Target: Hpt domain-containing protein, from Promicromonosporaceae.

Target sequence: MTPRMTPGLTPGMAVAWQSLVDDLDGDRAAVAGFAGSWAGLLPHRTGMLIEALGHADADAARDVLLTLTCTADMLGVDRLADAASRGLDALEDEGVDGARKHVEHIADEARTAAIHVAGALAQESWSNR

Starting binder sequence: MSRREEWRRRWRELLRLAIEFLRKARGRPDVRDADLASALFALASGDDPEEGIERIRELMARL

Here is the predicted structure of the unmutated complex.
Amino acid sequence: MTPRMTPGLTPGMAVAWQSLVDDLDGDRAAVAGFAGSWAGLLPHRTGMLIEALGHADADAARDVLLTLTCTADMLGVDRLADAASRGLDALEDEGVDGARKHVEHIADEARTAAIHVAGALAQESWSNR
Amino acid sequence: MSRREEWRRRWRELLRLAIEFLRKARGRPDVRDADLASALFALASGDDPEEGIERIRELMARL
């Protein structure tokens, strides 16, 4: 019974985090530590993307978009992974101008991802216990 | 190999190495909390997964 839920662990995160836990022989604290550190860096990575695209630095933007896509996918943060992947596709197809059209959406999804991770880590099942 | 596949491979290798470090380091009296935090930071924070891989290997060598 779940009458009302705070923002937190999404279905995609639940599957991905459990898969990581299984790889770590049940070490939930290590997975929680990784997820928390990752989420804490999302503003920095979003800032790096904005800066790279502002300077028309396609190579730097590509590296940030690749990192966001791959690491969000590892943690099952599917909306951010999809947003970053579409930004990467736009960069490859249309250059920096194409990628710039995706920046606001990527930043929004990064903020949402950080809220979901923080909520998930506040839940007793994933607290550092 | 595409750039996306290469980066996915590198990030998976970084995760694998960090997992191995944490598994070996866990419960050892000579491993400091700072070393464990450094491993988690390397896993999470790298803009270049090769740098993270190198940092984890350095930590592993101290075990």
């Amino acid at each position: 019974m779940t009458p009302r839920m705070t923002p937190g662990l999404t279905p995609g995160m639940a599957v991905a985090w459990q898969s990581l836990v299984d790889d770590l022989d049940g070490d939930r604290a290590a997975v929680a530590g990784f997820a928390g550190s990752w989420a804490g860096l999302l503003p920095h990575r979003t800032g790096m993307l904005i800066e790279a695209l502002g300077h028309a630095d396609a190579d730097a933007a590509r590296d940030v978009l690749l990192t966001l896509t791959c690491t969000a996918d590892m943690l099952g943060v599917d909306r951010l992974a999809d947003a970053a992947s579409r930004g990467l596709d736009a960069l490859e197809d249309e250059g920096v101008d194409g990628a710039r059209k995706h920046v606001e959406h990527i930043a929004d999804e990064a903020r949402t991802a950080a809220i979901h991770v923080a909520g998930a880590l506040a839940q007793e099942s994933w607290s550092n216990r | 190999m595409s750039r996306r596949e290469e980066w996915r491979r590198r990030w998976r290798e970084l995760l694998r190495l960090a997992i191995e470090f944490l598994r070996k380091a866990r419960g050892r009296p000579d491993v400091r909390d700072a070393d464990l935090a450094s491993a988690l930071f390397a896993l999470a924070s790298g803009d270049d997964p090769e740098e993270g891989i190198e940092r984890i290997r350095e930590l592993m060598a101290r075990l």

Every structure and every verdict on binding below is a computed prediction; nothing here was measured in a laboratory.

## Variant 1: R3E and D47L

Problem: On the binder, R3 in helix 1 becomes E and D47 in a loop becomes L. With respect to the target, is this variant predicted to improve on the working design, here the starting binder?

Solution: Yes, a predicted improvement, so both mutations are carried forward. R3 pairs with target D63 but lies near target R62, a like charge. E3 forms a salt bridge with R62 instead, though it now sits near target E92. D47 gives up a salt bridge with target R45, while L47 packs against target M48, V64 and T67. A likely reason is that E suits R62 better than R does, but the two mutations are not separated.

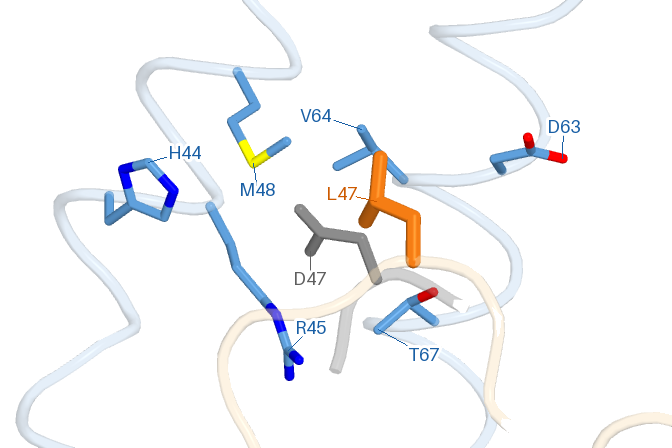
D47L near target M48, V64 and T67, with the old side chain gray, the new one orange and the target's residues blue. These views use one predicted model apiece and draw its polar contacts as dashes; the description keeps to bonds found in a majority of the models.

## Variant 2: R16F, L40Q and L43N

Problem: R16 in helix 1 becomes F; in helix 2, L40 becomes Q and L43 becomes N. True or false: the binder is now predicted to bind less well than the working design.

Solution: False; it is predicted to bind better, and all three mutations are kept. R16 makes only slight contact with target L24, whereas F16 packs on target D23 and L24. Q40 gains a hydrogen bond to target S37, and N43 still packs on target F34, as L43 did. The added contacts plausibly help, with credit shared among the three.

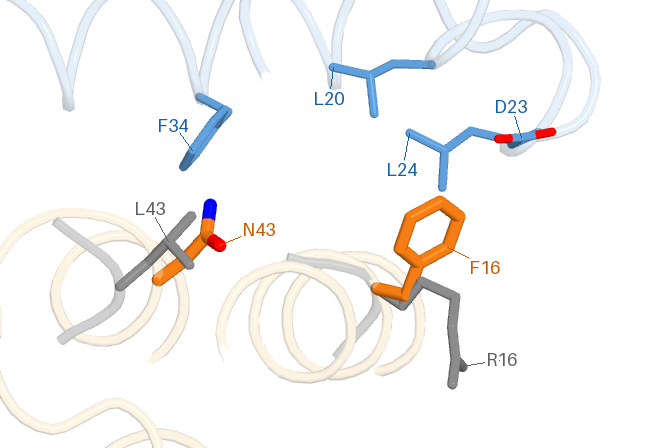
R16F and L43N beside target L20, D23, L24 and F34.

## Variant 3: A44G and L47Q

Problem: A44 in helix 2 becomes G, and L47, the loop residue introduced earlier, becomes Q. Would you keep this variant or drop it?

Solution: Either way; predicted binding hardly shifts, and the working design stays as it was. A44 packs on target L41 and its backbone hydrogen-bonds to target R45; G44 holds neither contact steadily. Q47 keeps M48 but loses V64 and T67. F41 of the binder gains packing on target L41, which may offset part of the loss.

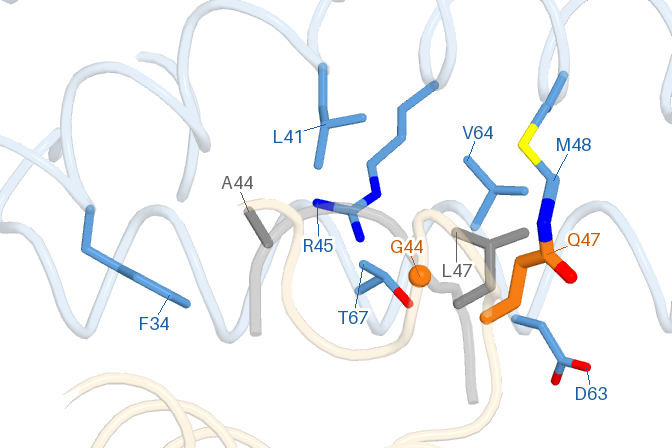
A44G and L47Q among target L41, R45, M48, V64 and T67.

## Variant 4: W11E, R12H and L15A

Problem: Three helix 1 residues change together: W11 to E, R12 to H and L15 to A. True or false: this variant is predicted to bind the target less tightly than the working design.

Solution: True; predicted binding is far weaker, and the mutations are dropped. W11 packs on target T67 and T71, R12 forms a salt bridge with target D23, and L15 packs on target L20, F34 and M74. The variant's placement on the target is too uncertain to read new contacts. Losing two large hydrophobic side chains probably hurts, though no single mutation can be blamed.

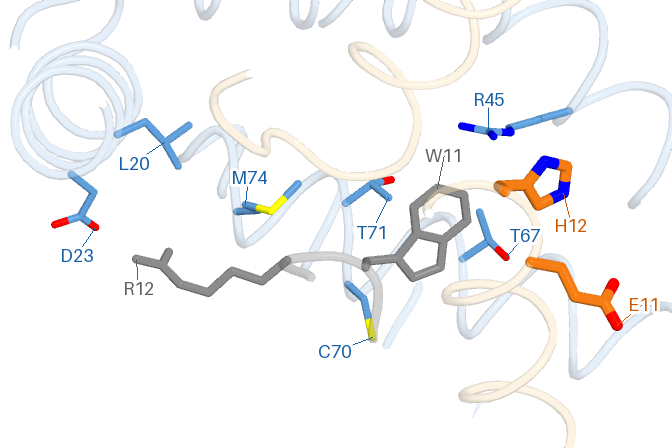
W11E and R12H, laid onto the earlier design's pose, near target D23, T67 and T71.

## Variant 5: R8H, R12A and L15H

Problem: Helix 1 changes again: R8 to H, R12 to A and L15 to H. Where is this variant predicted to stand relative to the working design in binding the target?

Solution: Far behind it, by prediction, so the working design is unchanged. R8 and R12 form salt bridges with target D73 and D23, and L15 packs on target L20, F34 and M74. Again the new pose is not reliable enough to interpret. A12 certainly cannot carry the charge that pairs with D23, which may be part of the cost.

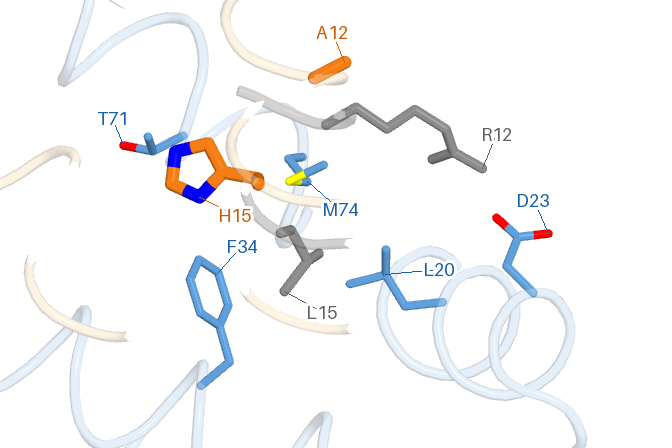
R12A and L15H near target L20, D23, F34 and M74.

## Variant 6: E3D, R4Q and F16L

Problem: In helix 1, E3 becomes D, R4 becomes Q and F16 becomes L. Is this variant predicted to be an improvement on the working design?

Solution: No, a predicted step backward, and none of it is kept. D3 retains the salt bridge with target R62 but loses packing on L66. R4 has salt bridges with target D89 and E92, a hydrogen bond to S85 and packing on L88; Q4 only packs on L66. L16 trades D23 and L24 for L20. Uncharged Q cannot replace R's salt bridges, a plausible share of the loss.

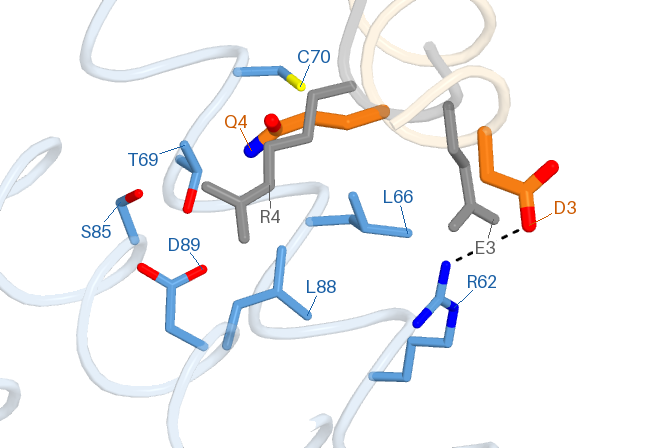
E3D and R4Q near target R62, L66, S85, L88 and D89.

## Variant 7: F41Y, A42N and S45L

Problem: Helix 2 takes three mutations: F41 to Y, A42 to N and S45 to L. True or false: the binder is predicted to bind less well than the working design.

Solution: False; it is predicted to bind far better, and all three are carried forward. F41 and A42 have no steady contact beforehand. Y41 makes light contact with target G33, F34 and S37, and N42 hydrogen-bonds to S37. S45 only grazes target R45, while L45 packs on target F34 and its backbone hydrogen-bonds to R45. Placing a hydrophobic side chain against F34 probably helps, but the three mutations arrive together.

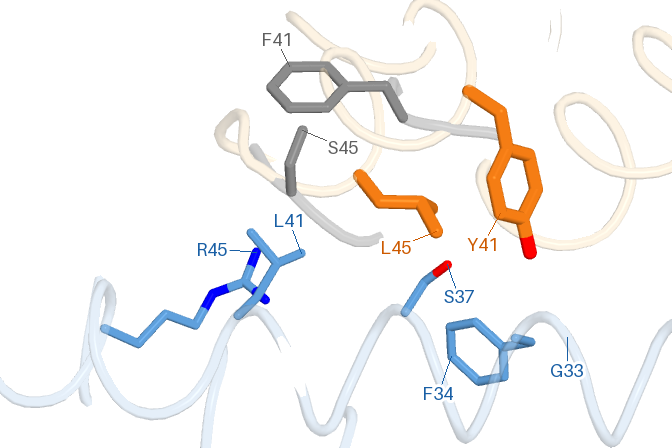
F41Y and S45L near target G33, F34, S37 and R45.

## Variant 8: F16R and I19V

Problem: In helix 1, F16 becomes R and I19 becomes V. Would you keep this variant or drop it?

Solution: Either way; predicted binding is about level, and the working design stands. F16 packs on target D23 and L24, while R16 makes only slight contact with L24. V19 keeps I19's packing on target L24 and A30. V is smaller than I but still hydrophobic, which may be why that contact survives.

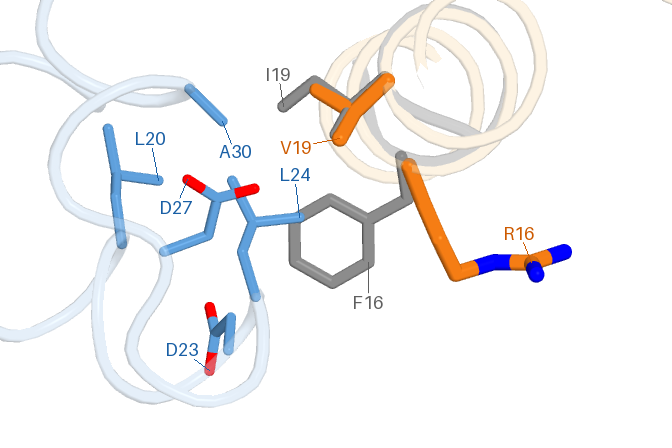
F16R and I19V near target D23, L24 and A30.

## Variant 9: R8A, W11Y and G46D

Problem: R8 becomes A and W11 becomes Y in helix 1, while G46 becomes D in helix 2. True or false: this variant is predicted to bind less tightly than the working design.

Solution: True, and by a large predicted margin; the mutations are dropped. R8's salt bridge with target D73 disappears, leaving A8 a faint contact with C70. W11 packs on target R45, T67 and T71 and hydrogen-bonds to T67; Y11 keeps only the packing on T67 and T71. D46 gains a salt bridge with R45. That gain evidently does not make up for the rest.

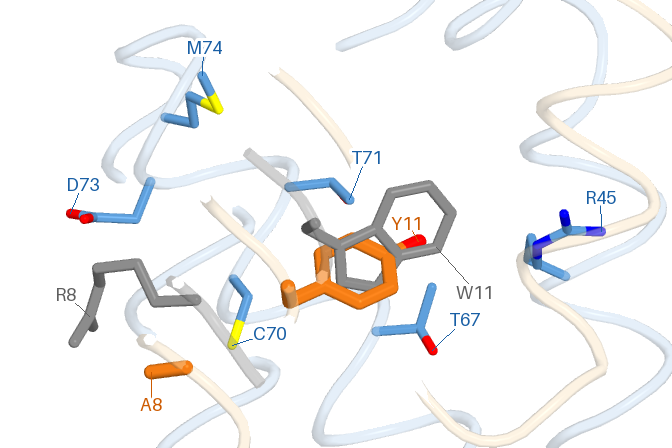
R8A and W11Y near target R45, T67, T71 and D73.

## Variant 10: W11Y, I19V and E51A

Problem: W11 becomes Y and I19 becomes V in helix 1, and E51 becomes A in helix 3. Where is this variant predicted to stand relative to the working design?

Solution: Far behind, by prediction, and nothing is kept. Y11 retains the hydrogen bond to target T67 and the packing on T67 and T71, but loses R45. V19 keeps its contacts with target L24 and A30, and residue 51 touches nothing steadily before or after. Suspicion therefore falls on W11Y, perhaps because Y has a smaller aromatic side chain than W.

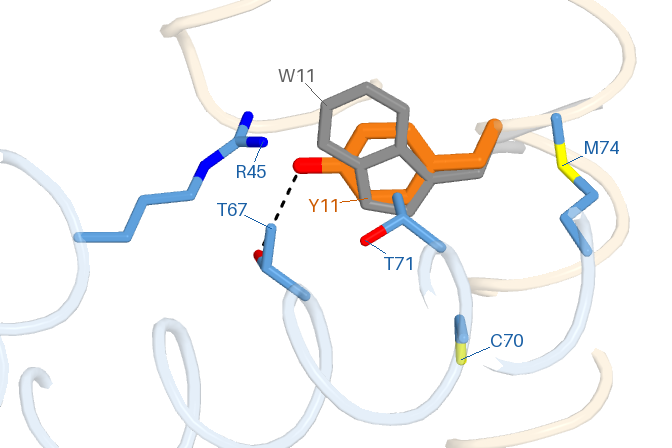
W11Y near target R45, T67 and T71.

## Variant 11: E3L, L45F and D48G

Problem: E3 in helix 1 becomes L, L45 in helix 2 becomes F, and D48 in a loop becomes G. Is this variant predicted to improve on the working design?

Solution: No, predicted binding is worse, so the working design is retained. L3 still packs on target L66 but loses the salt bridge with R62. F45 keeps both the packing on target F34 and the backbone hydrogen bond to R45. G48 removes a negative charge lying near target D63. The loss of E3's charge is a reasonable suspect, not a proven one.

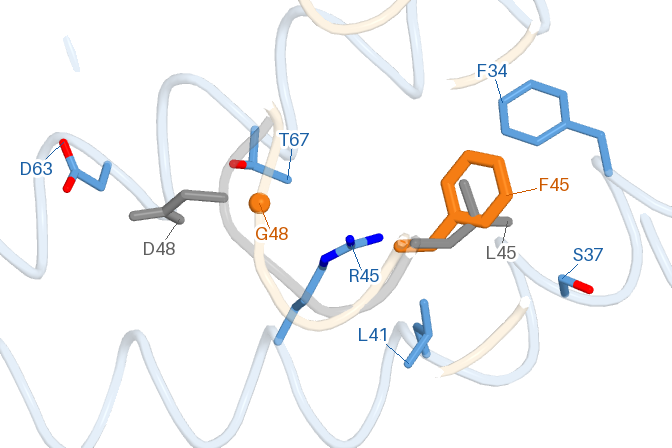
L45F and D48G near target F34, R45 and D63.

## Variant 12: W11Y, I19V and G46D

Problem: W11 becomes Y and I19 becomes V in helix 1, with G46 to D in helix 2. True or false: the binder is predicted to bind less well than the working design.

Solution: True; it is predicted to bind far less well, and the mutations are dropped. Y11 keeps the hydrogen bond to target T67 and packs on T67, C70 and T71, but not R45. V19 preserves its contacts, and D46 only brushes R45. The smaller aromatic side chain at position 11 is again the likeliest weakness.

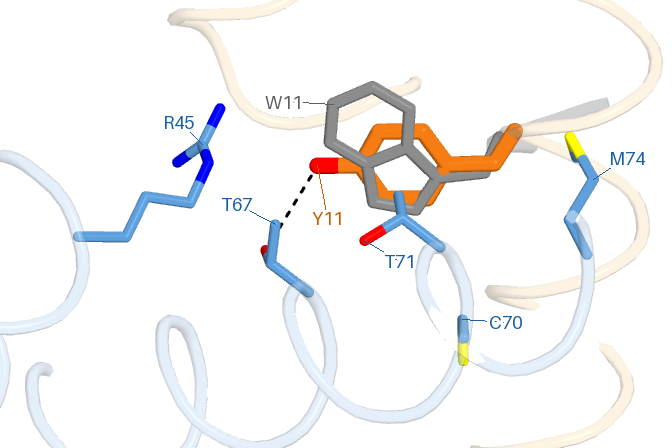
W11Y near target R45, T67, C70 and T71.

## Variant 13: I19V and A25I

Problem: Two helix 1 residues change: I19 to V and A25 to I. Would you keep this variant or drop it?

Solution: Drop it; binding is predicted to suffer. V19 packs on target L24 and A30 just as I19 does, and residue 25 has no steady target contact in either form. The contacts do not explain the decline.

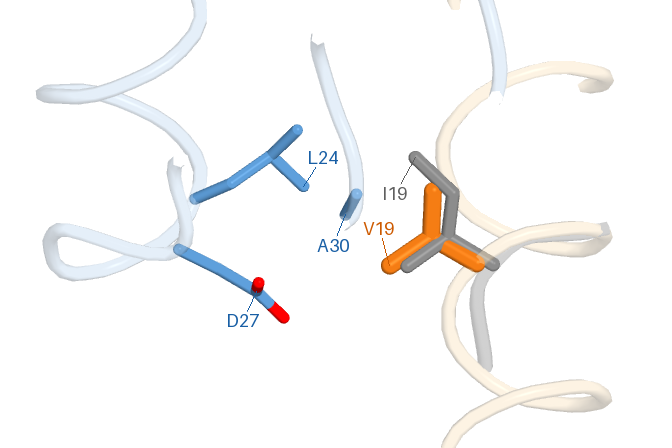
I19V near target L24 and A30.

## Variant 14: R23Q, L45N and D48E

Problem: R23 in helix 1 becomes Q, L45 in helix 2 becomes N, and D48 in the loop becomes E. True or false: this variant is predicted to bind less tightly than the working design.

Solution: True; predicted binding is far weaker, and the working design stays. Q23 replaces a salt bridge with target D27 by a hydrogen bond. N45 loses both F34 and the backbone bond to R45, while E48 remains near like-charged D63. The whole binder also shifts on the target. Polar N is a poor substitute for L against F34, which may contribute.

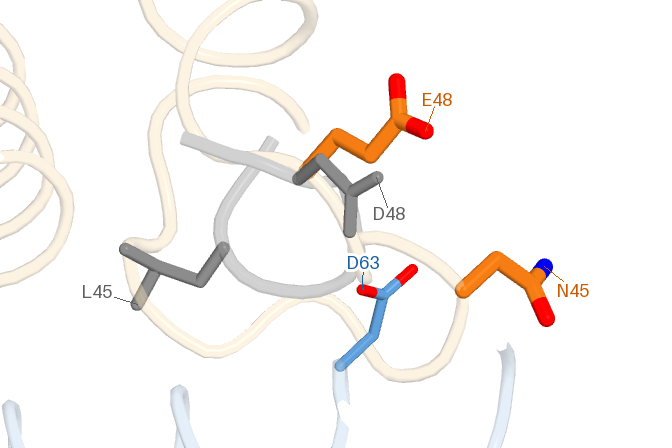
L45N and D48E near target D63, with the old binder laid onto the new pose.

## Variant 15: R23M and L45T

Problem: R23 in helix 1 becomes M, and L45 in helix 2 becomes T. Where is this variant predicted to stand relative to the working design?

Solution: Far behind, by prediction; neither mutation is kept. R23's salt bridge with target D27 and L45's packing on F34 are the contacts at stake, but the new pose is too doubtful to trace them. M23 has no charge to pair with D27, a possible part of the loss.

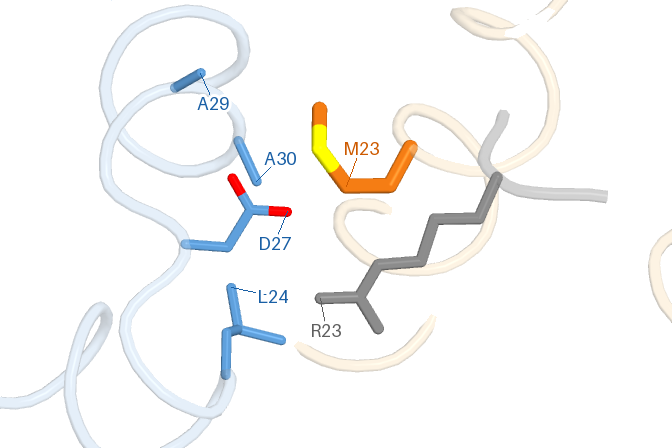
R23M near target L24, D27 and A30.

## Variant 16: F16W, R23W and L45H

Problem: F16 and R23 in helix 1 both become W, and L45 in helix 2 becomes H. Is this variant predicted to be an improvement on the working design?

Solution: No, a large predicted step backward, and the mutations are dropped. F16 packs on target D23 and L24, R23 pairs with D27, and L45 packs on F34. The variant's own contacts cannot be read with confidence. W23, like M23, lacks the charge to pair with D27, which may matter here too.

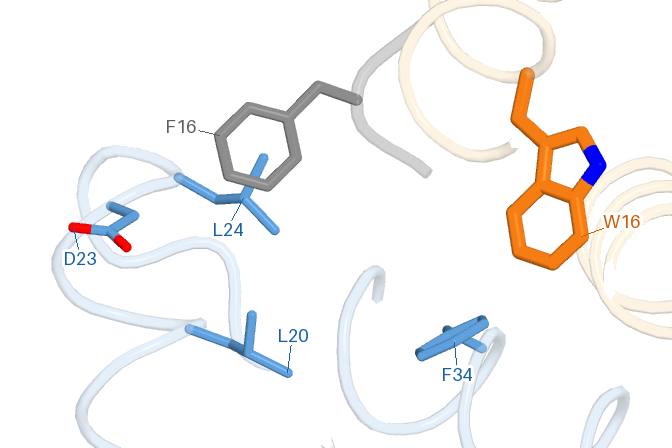
F16W, laid onto the earlier design's pose, near target L20, D23, L24 and F34.

## The final design

The best design is the one set by variant 7, carrying R3E, R16F, L40Q, F41Y, A42N, L43N, S45L and D47L. It is predicted to bind far better than the starting binder.

Final binder sequence: MSEREEWRRRWRELLFLAIEFLRKARGRPDVRDADLASAQYNNALGLDPEEGIERIRELMARL

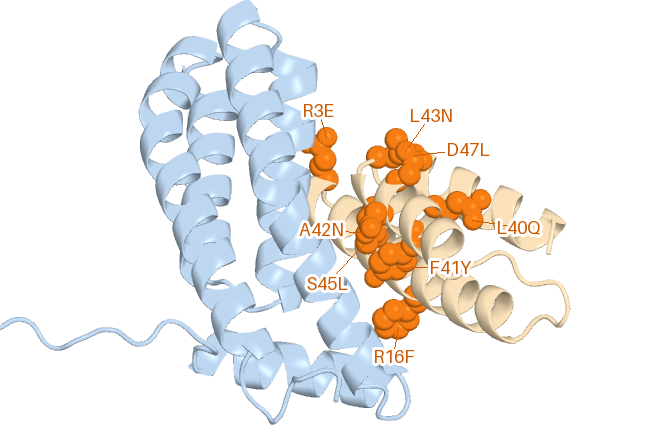
The whole final complex, target pale blue and binder pale orange, with side chains that differ from the start as orange spheres.

## What this target wants from a binder

Problem: Which binder positions carry the interface, and what does each need?

Solution: The predictions favor a helix 1 that combines hydrophobic and charged side chains. Position 11 has the strongest case: keep W, since every variant with Y or E there falls far behind. L15 looks important against target L20, F34 and M74, though its replacements always come with others. Positive R at 4, 8, 12 and 23 suits target acids, and E3 suits R62; variants losing these charges do worse, but never in isolation. Position 19 seems to accept V, while position 16 is less settled, since F and R come out level in one mixed variant.

In helix 2, L45 against target F34 is favored, and N, T or H is best avoided there, again with the doubt that other mutations came along. N42 adds a hydrogen bond to S37. In the loop, L47 can apparently give way to Q. Finally, preserved contacts do not guarantee preserved binding, as I19V with A25I shows.